Side-chain swaps in a nanobody against a DUF465 protein

The target is a DUF465 domain-containing protein from Alteromonadales.

Target sequence: MTIEKHDLLHEFPDHHHTIRHLKMHDNHFAKLFNQYNELDQEVRHIEEGITAKSDEYLETCKKVRVKLKDELFGMIKQTEATL

Starting nanobody, numbered sequentially along the chain: QVQLVQSGGGLVQAGGSLRLSCAASVRISSIDTIGWYRQAPGKQRELVADILLDVFPTYADSGKGRFTISRDNAKNTVYLQMNRLKPEDTAVYYCHADFFDGSGGDAWGQGTQVTVSS

All structures and outcomes here are computational predictions, and none comes from an assay.

The first mutant combines D98L, G102R and D106E in the binder's CDR3 loop. D98 hydrogen-bonds to target H28, while G102 and D106 have no lasting contact. How does the trio fare?

Result: It is predicted to be advantageous and becomes the current lead. L98 rests against H28, R102 grazes target Q78, and E106 finds no regular partner. No single swap can be given the credit.

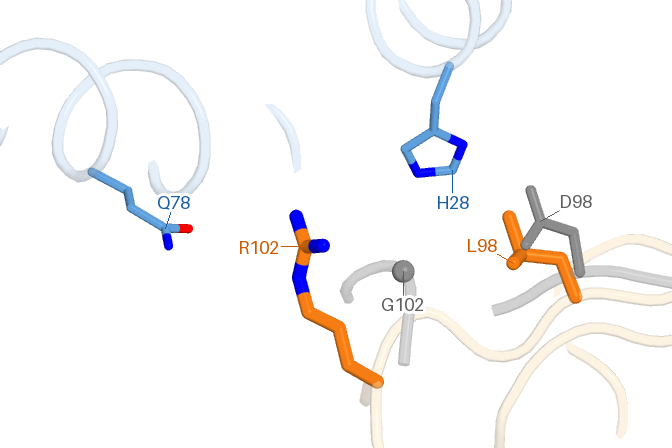
D98L and G102R near target H28 and Q78, with old side chains gray, new ones orange and target residues blue. Dashes in these pictures mark polar contacts in a single prediction; the text goes by what most predictions agree on, which may be fewer bonds.

In CDR2, binder L53 lies against target V64 and K67. What happens when L53G removes its side chain?

Result: The swap is predicted to be severely damaging, and the binder cannot be placed reliably. In this particular background, the lost packing or added flexibility may unsettle the loop.

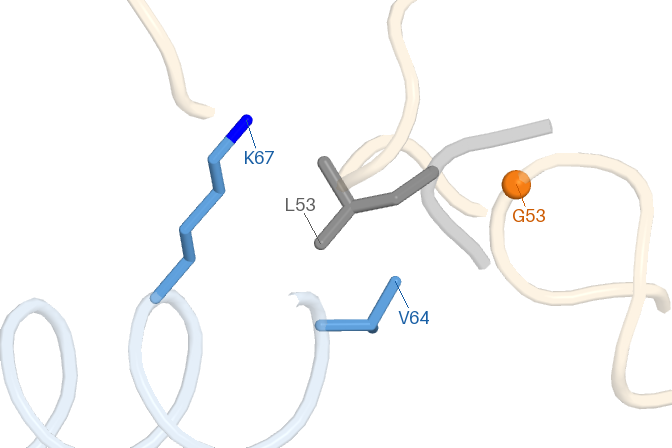
L53G with target V64 and K67.

Binder L98 leans on target H28. What does L98K do?

Result: Lysine is predicted to be very damaging, leaving no trustworthy model of the complex. A positive charge may be unwelcome beside H28, on a helix that also carries target K31.

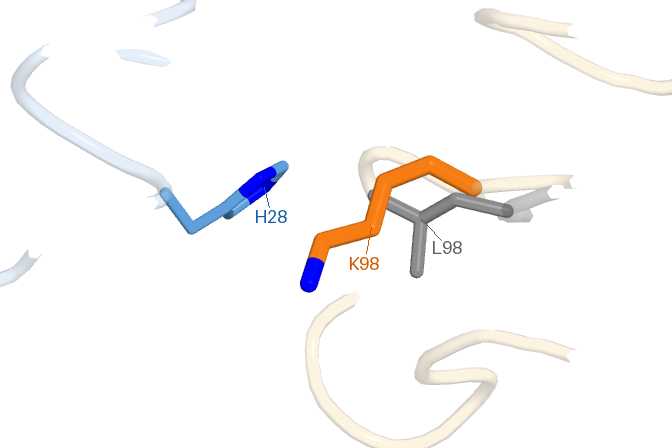
L98K beside target H28.

V55, in the binder's CDR2, touches target T60 and V64. How does V55L compare?

Result: Though conservative, the swap is predicted to be strongly damaging, and no clear binding mode emerges. The longer leucine perhaps fits poorly where valine meets the helix.

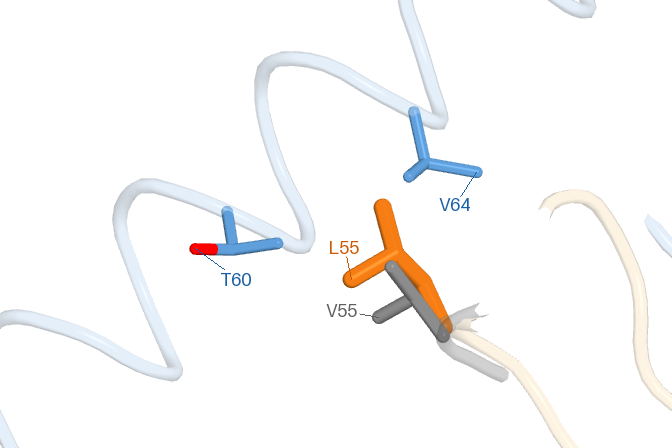
V55L overlaid on the earlier pose, with target T60 and V64.

Binder D32, in CDR1, only brushes target K67. What follows from D32V?

Result: This mutant is predicted to be highly damaging, with its position on the target uncertain. Opposite charges attract even without close contact, so the aspartate may contribute more than its light touch suggests.

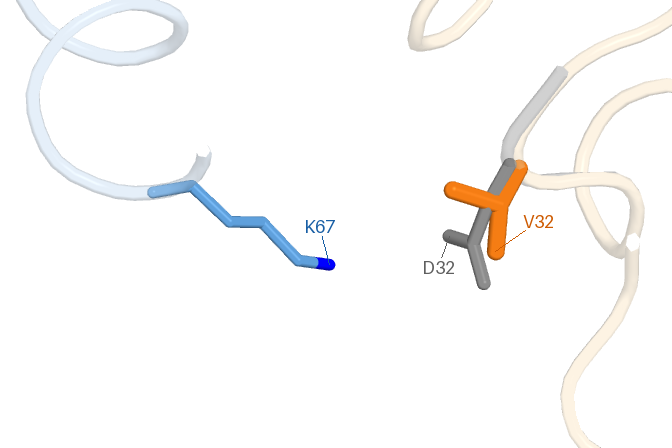
D32V overlaid on the earlier pose, near target K67.

F100, in the binder's CDR3, sits against target L32, L68 and E71. What is the effect of adding a hydroxyl with F100Y?

Result: The addition is predicted to be severely damaging, and the new contacts cannot be read reliably. A polar group may be costly to bury near the target's leucines.

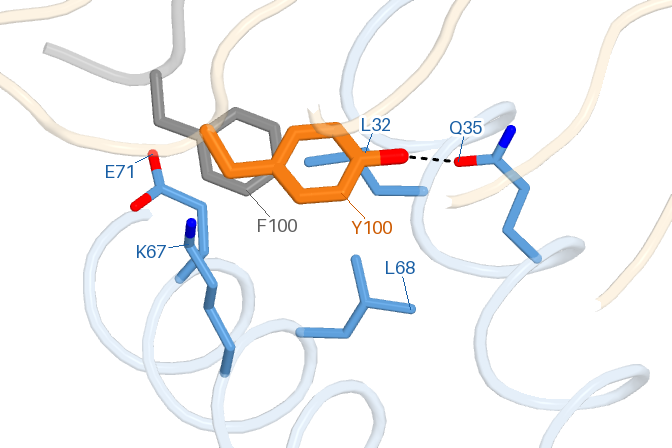
F100Y among target L32, Q35, K67, L68 and E71.

Binder R102 makes glancing contact with target Q78. How does R102Y fare?

Result: Tyrosine here is predicted to be very damaging, yielding no dependable pose. The arginine's faint contact does not explain so large an effect.

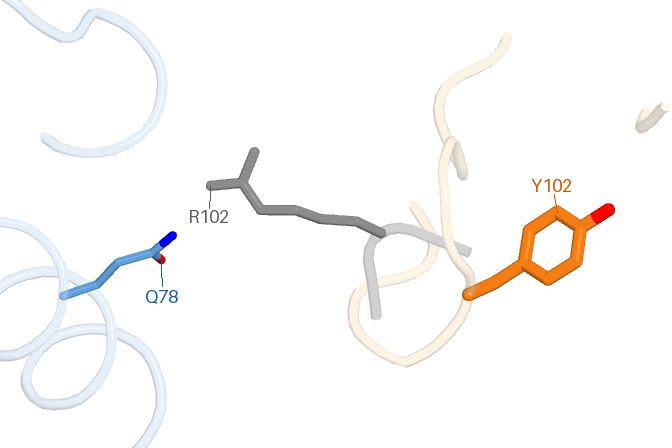
R102Y overlaid on the earlier pose, near target Q78.

In CDR2, binder F56 lies across target E38, L39 and E42. What comes of F56G?

Result: Removing the ring is predicted to be strongly damaging, and the binder's placement becomes unclear. The ring probably covers L39 and the nonpolar stems of the glutamates, which glycine cannot do.

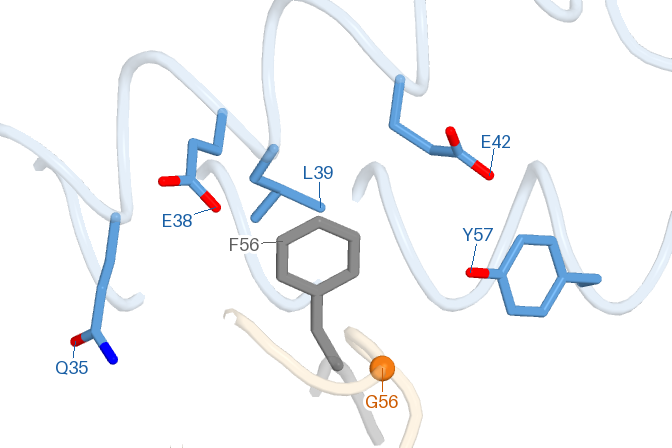
F56G overlaid on the earlier pose, with target Q35, E38, L39, E42 and Y57.

Binder L52, also in CDR2, meets target V64 and L68. What does L52Y bring?

Result: The swap is predicted to be highly damaging, with no convincing complex. A rigid ring bearing a polar group may be a poor match for the space leucine occupies.

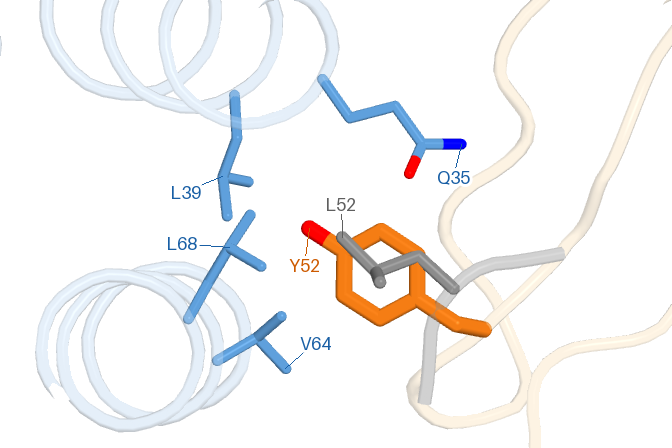
L52Y overlaid on the earlier pose, with target Q35, L39, V64 and L68.

S103, in the binder's CDR3, has no consistent target partner. How does S103R compare?

Result: Predicted to be advantageous, this swap joins the current lead. R103 forms a salt bridge with target D26, and binder E106 gains a hydrogen bond to target H28. The benefit could reflect a resettled loop as much as the new charge pair.

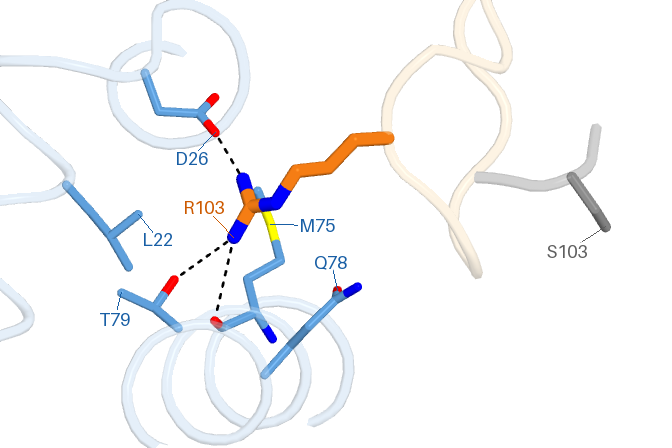
S103R with the old binder overlaid on the new pose, near target L22, D26, M75, Q78 and T79.

With R103 in place, binder L53 still contacts target V64 and K67. What does L53G do in this background?

Result: This time it is predicted to be advantageous, and it is kept. G53 just skims V64, binder L52 trades target V64 and L68 for Q35, and binder F100 picks up K67. The hydrogen bond to target K31 passes from binder T33 to Y37. Only S103R separates the two L53G mutants, so the altered CDR3 may let CDR2 settle into a different fit.

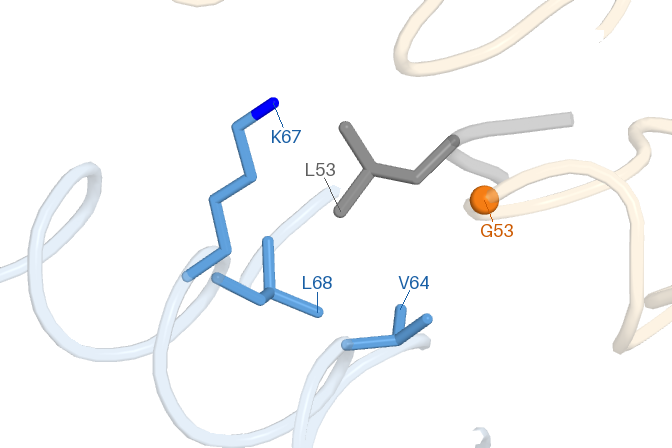
L53G with target V64, K67 and L68.

The next mutant combines D50W, L98Y and R103S. Binder D50, in CDR2, has a salt bridge to target K31 and a hydrogen bond to Q35. L98 touches target H28, and R103 now hydrogen-bonds to target Q78. What is the joint effect?

Result: Together the swaps are predicted to be severely damaging. W50 lies against target K31, L32 and Q35, Y98 contacts and hydrogen-bonds to target H28 and E71, and S103 has no lasting partner. Binder L52 regains target V64 and L68, while binder T58 loses its packing against Q35 and E38. Losing D50's polar bonds is a plausible cause, but this mutant does not isolate it.

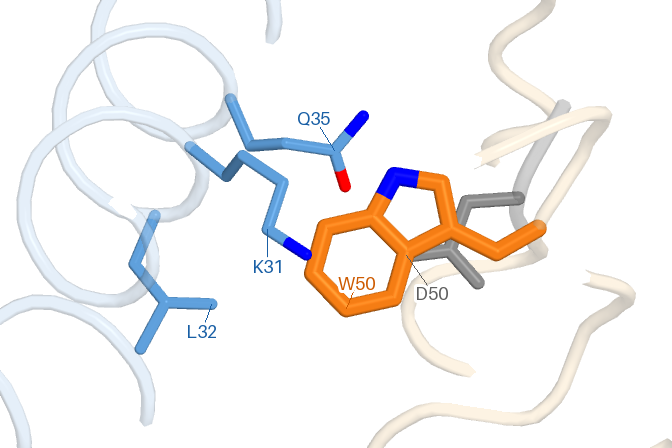
D50W with target K31, L32 and Q35.

Binder D54, in CDR2, makes no sustained contact with the target. What happens with D54G?

Result: Glycine is predicted to be advantageous and enters the current lead, though it has no regular partner either. Binder L98 eases off target H28, and binder D101 approaches the similarly charged target E71. These contacts do not explain the gain, which might come from a freer backbone.

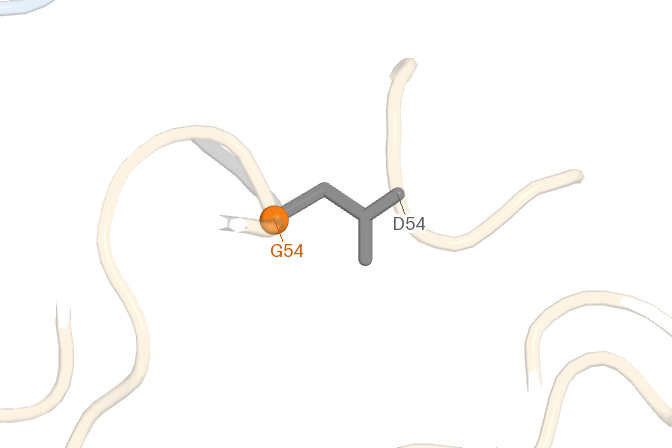
D54G, with no target residue close enough to be drawn.

Binder L52 now rests on target Q35. How does L52H fare?

Result: The mutant is predicted to be very damaging. H52 still touches Q35, but binder T58 loses its hydrogen bond and packing there, and framework L47 parts from target K31. As with tyrosine, a polar ring may fit badly, here displacing its neighbours.

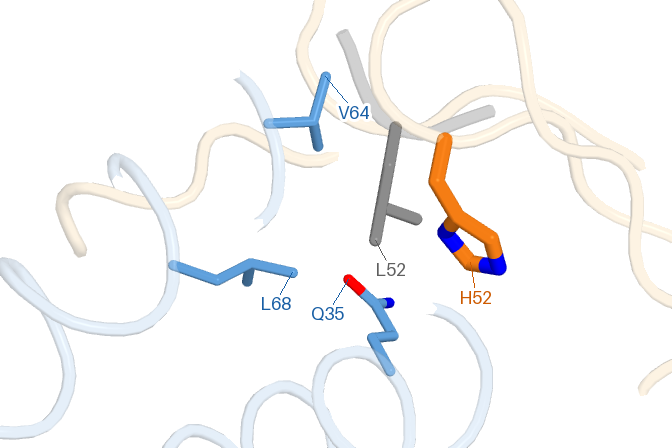
L52H with target Q35, V64 and L68.

In the current lead, binder L98 only grazes target H28. What does L98P do?

Result: Proline is predicted to be strongly damaging, and no reliable pose remains. It restricts the backbone and lacks an amide hydrogen, so it may distort the base of CDR3.

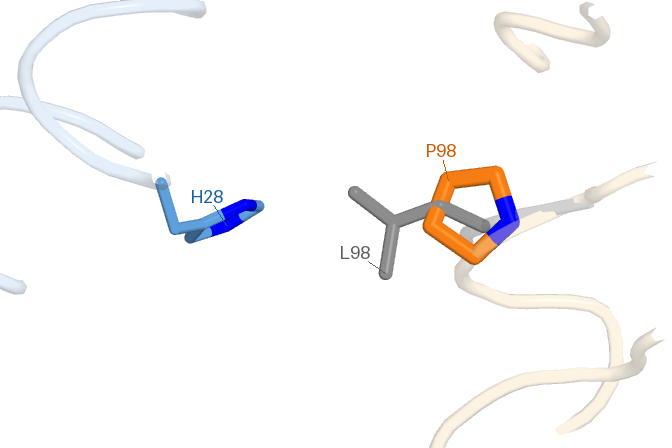
L98P overlaid on the earlier pose, near target H28.

Starting from the same light contact between binder L98 and target H28, what does L98H do?

Result: Histidine is predicted to be tolerated, about level with the current lead, which keeps leucine. H98 nestles against H28, and binder D101 no longer sits close to target E71. The site seems to accept more than one largely neutral side chain.

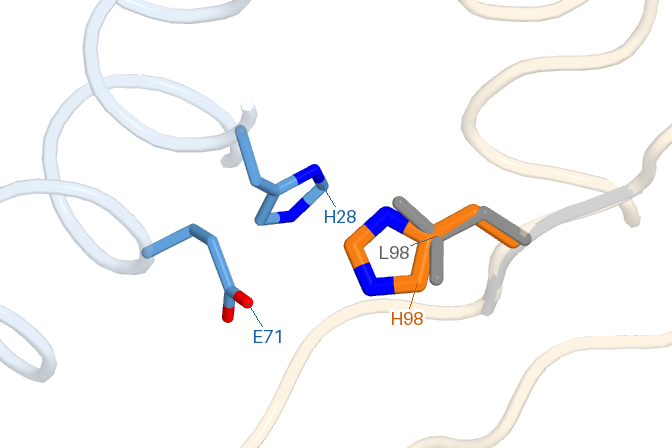
L98H with target H28 and E71.

Binder R103 hydrogen-bonds to target Q78. What follows from R103G?

Result: The swap is predicted to be tolerated, with no clear gain, so R103 stays. G103 loses the target contact, and binder D101 is again clear of target E71. These effects may cancel, or the arginine may matter little in this background.

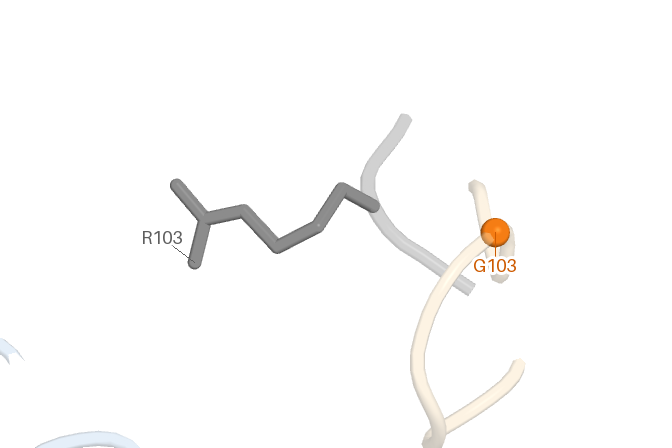
R103G with the old binder overlaid on the new pose and no target residue close enough to be drawn.

Binder D101, in CDR3, lies near target E71, and both are negative. How does D101S compare?

Result: Serine is predicted to be tolerated, leaving the current lead unchanged. A backbone hydrogen bond to E71 replaces the like-charge pairing, and the even outcome suggests that the repulsion costs little.

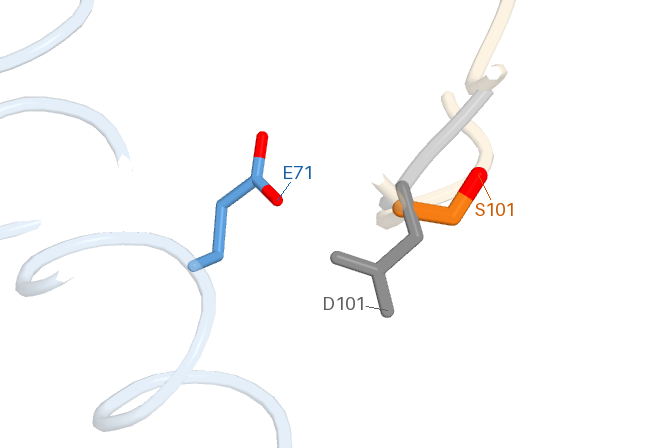
D101S beside target E71.

The best design carries L53G, D54G, D98L, G102R, S103R and D106E. Together they are predicted to be highly advantageous over the start, and the interface is modelled with confidence.

Final sequence: QVQLVQSGGGLVQAGGSLRLSCAASVRISSIDTIGWYRQAPGKQRELVADILGGVFPTYADSGKGRFTISRDNAKNTVYLQMNRLKPEDTAVYYCHALFFDRRGGEAWGQGTQVTVSS

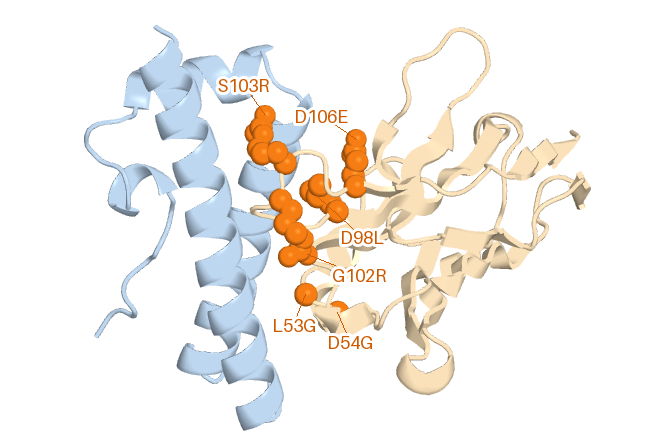
The whole final complex, with the target pale blue, the binder pale orange and side chains that differ from the start as orange spheres.

Against this target's helices, the predictions favor phenylalanine at binder positions 56 and 100. F56 covers target E38, L39 and E42, while F100 covers L32, K67, L68 and E71. They also favor aliphatic side chains at binder L52, against target Q35, and V55, against target T60.

The favored polar contacts pair binder acids with target lysines, D32 with K67 and D50 with K31. Binder Y37 also hydrogen-bonds to K31, and D50 and T58 to Q35, though none of these three is swapped alone. Near target H28, leucine or histidine suits binder position 98. Glycines at 53 and 54 are favored once R103 is present, after which positions 101 and 103 each allow some variation.

The predictions argue against polar rings at binder position 52, leucine at 55, glycine at 56, valine at 32, lysine or proline at 98, and tyrosine at 100 or 102. They also caution against judging a swap by its added contacts, or in only one background.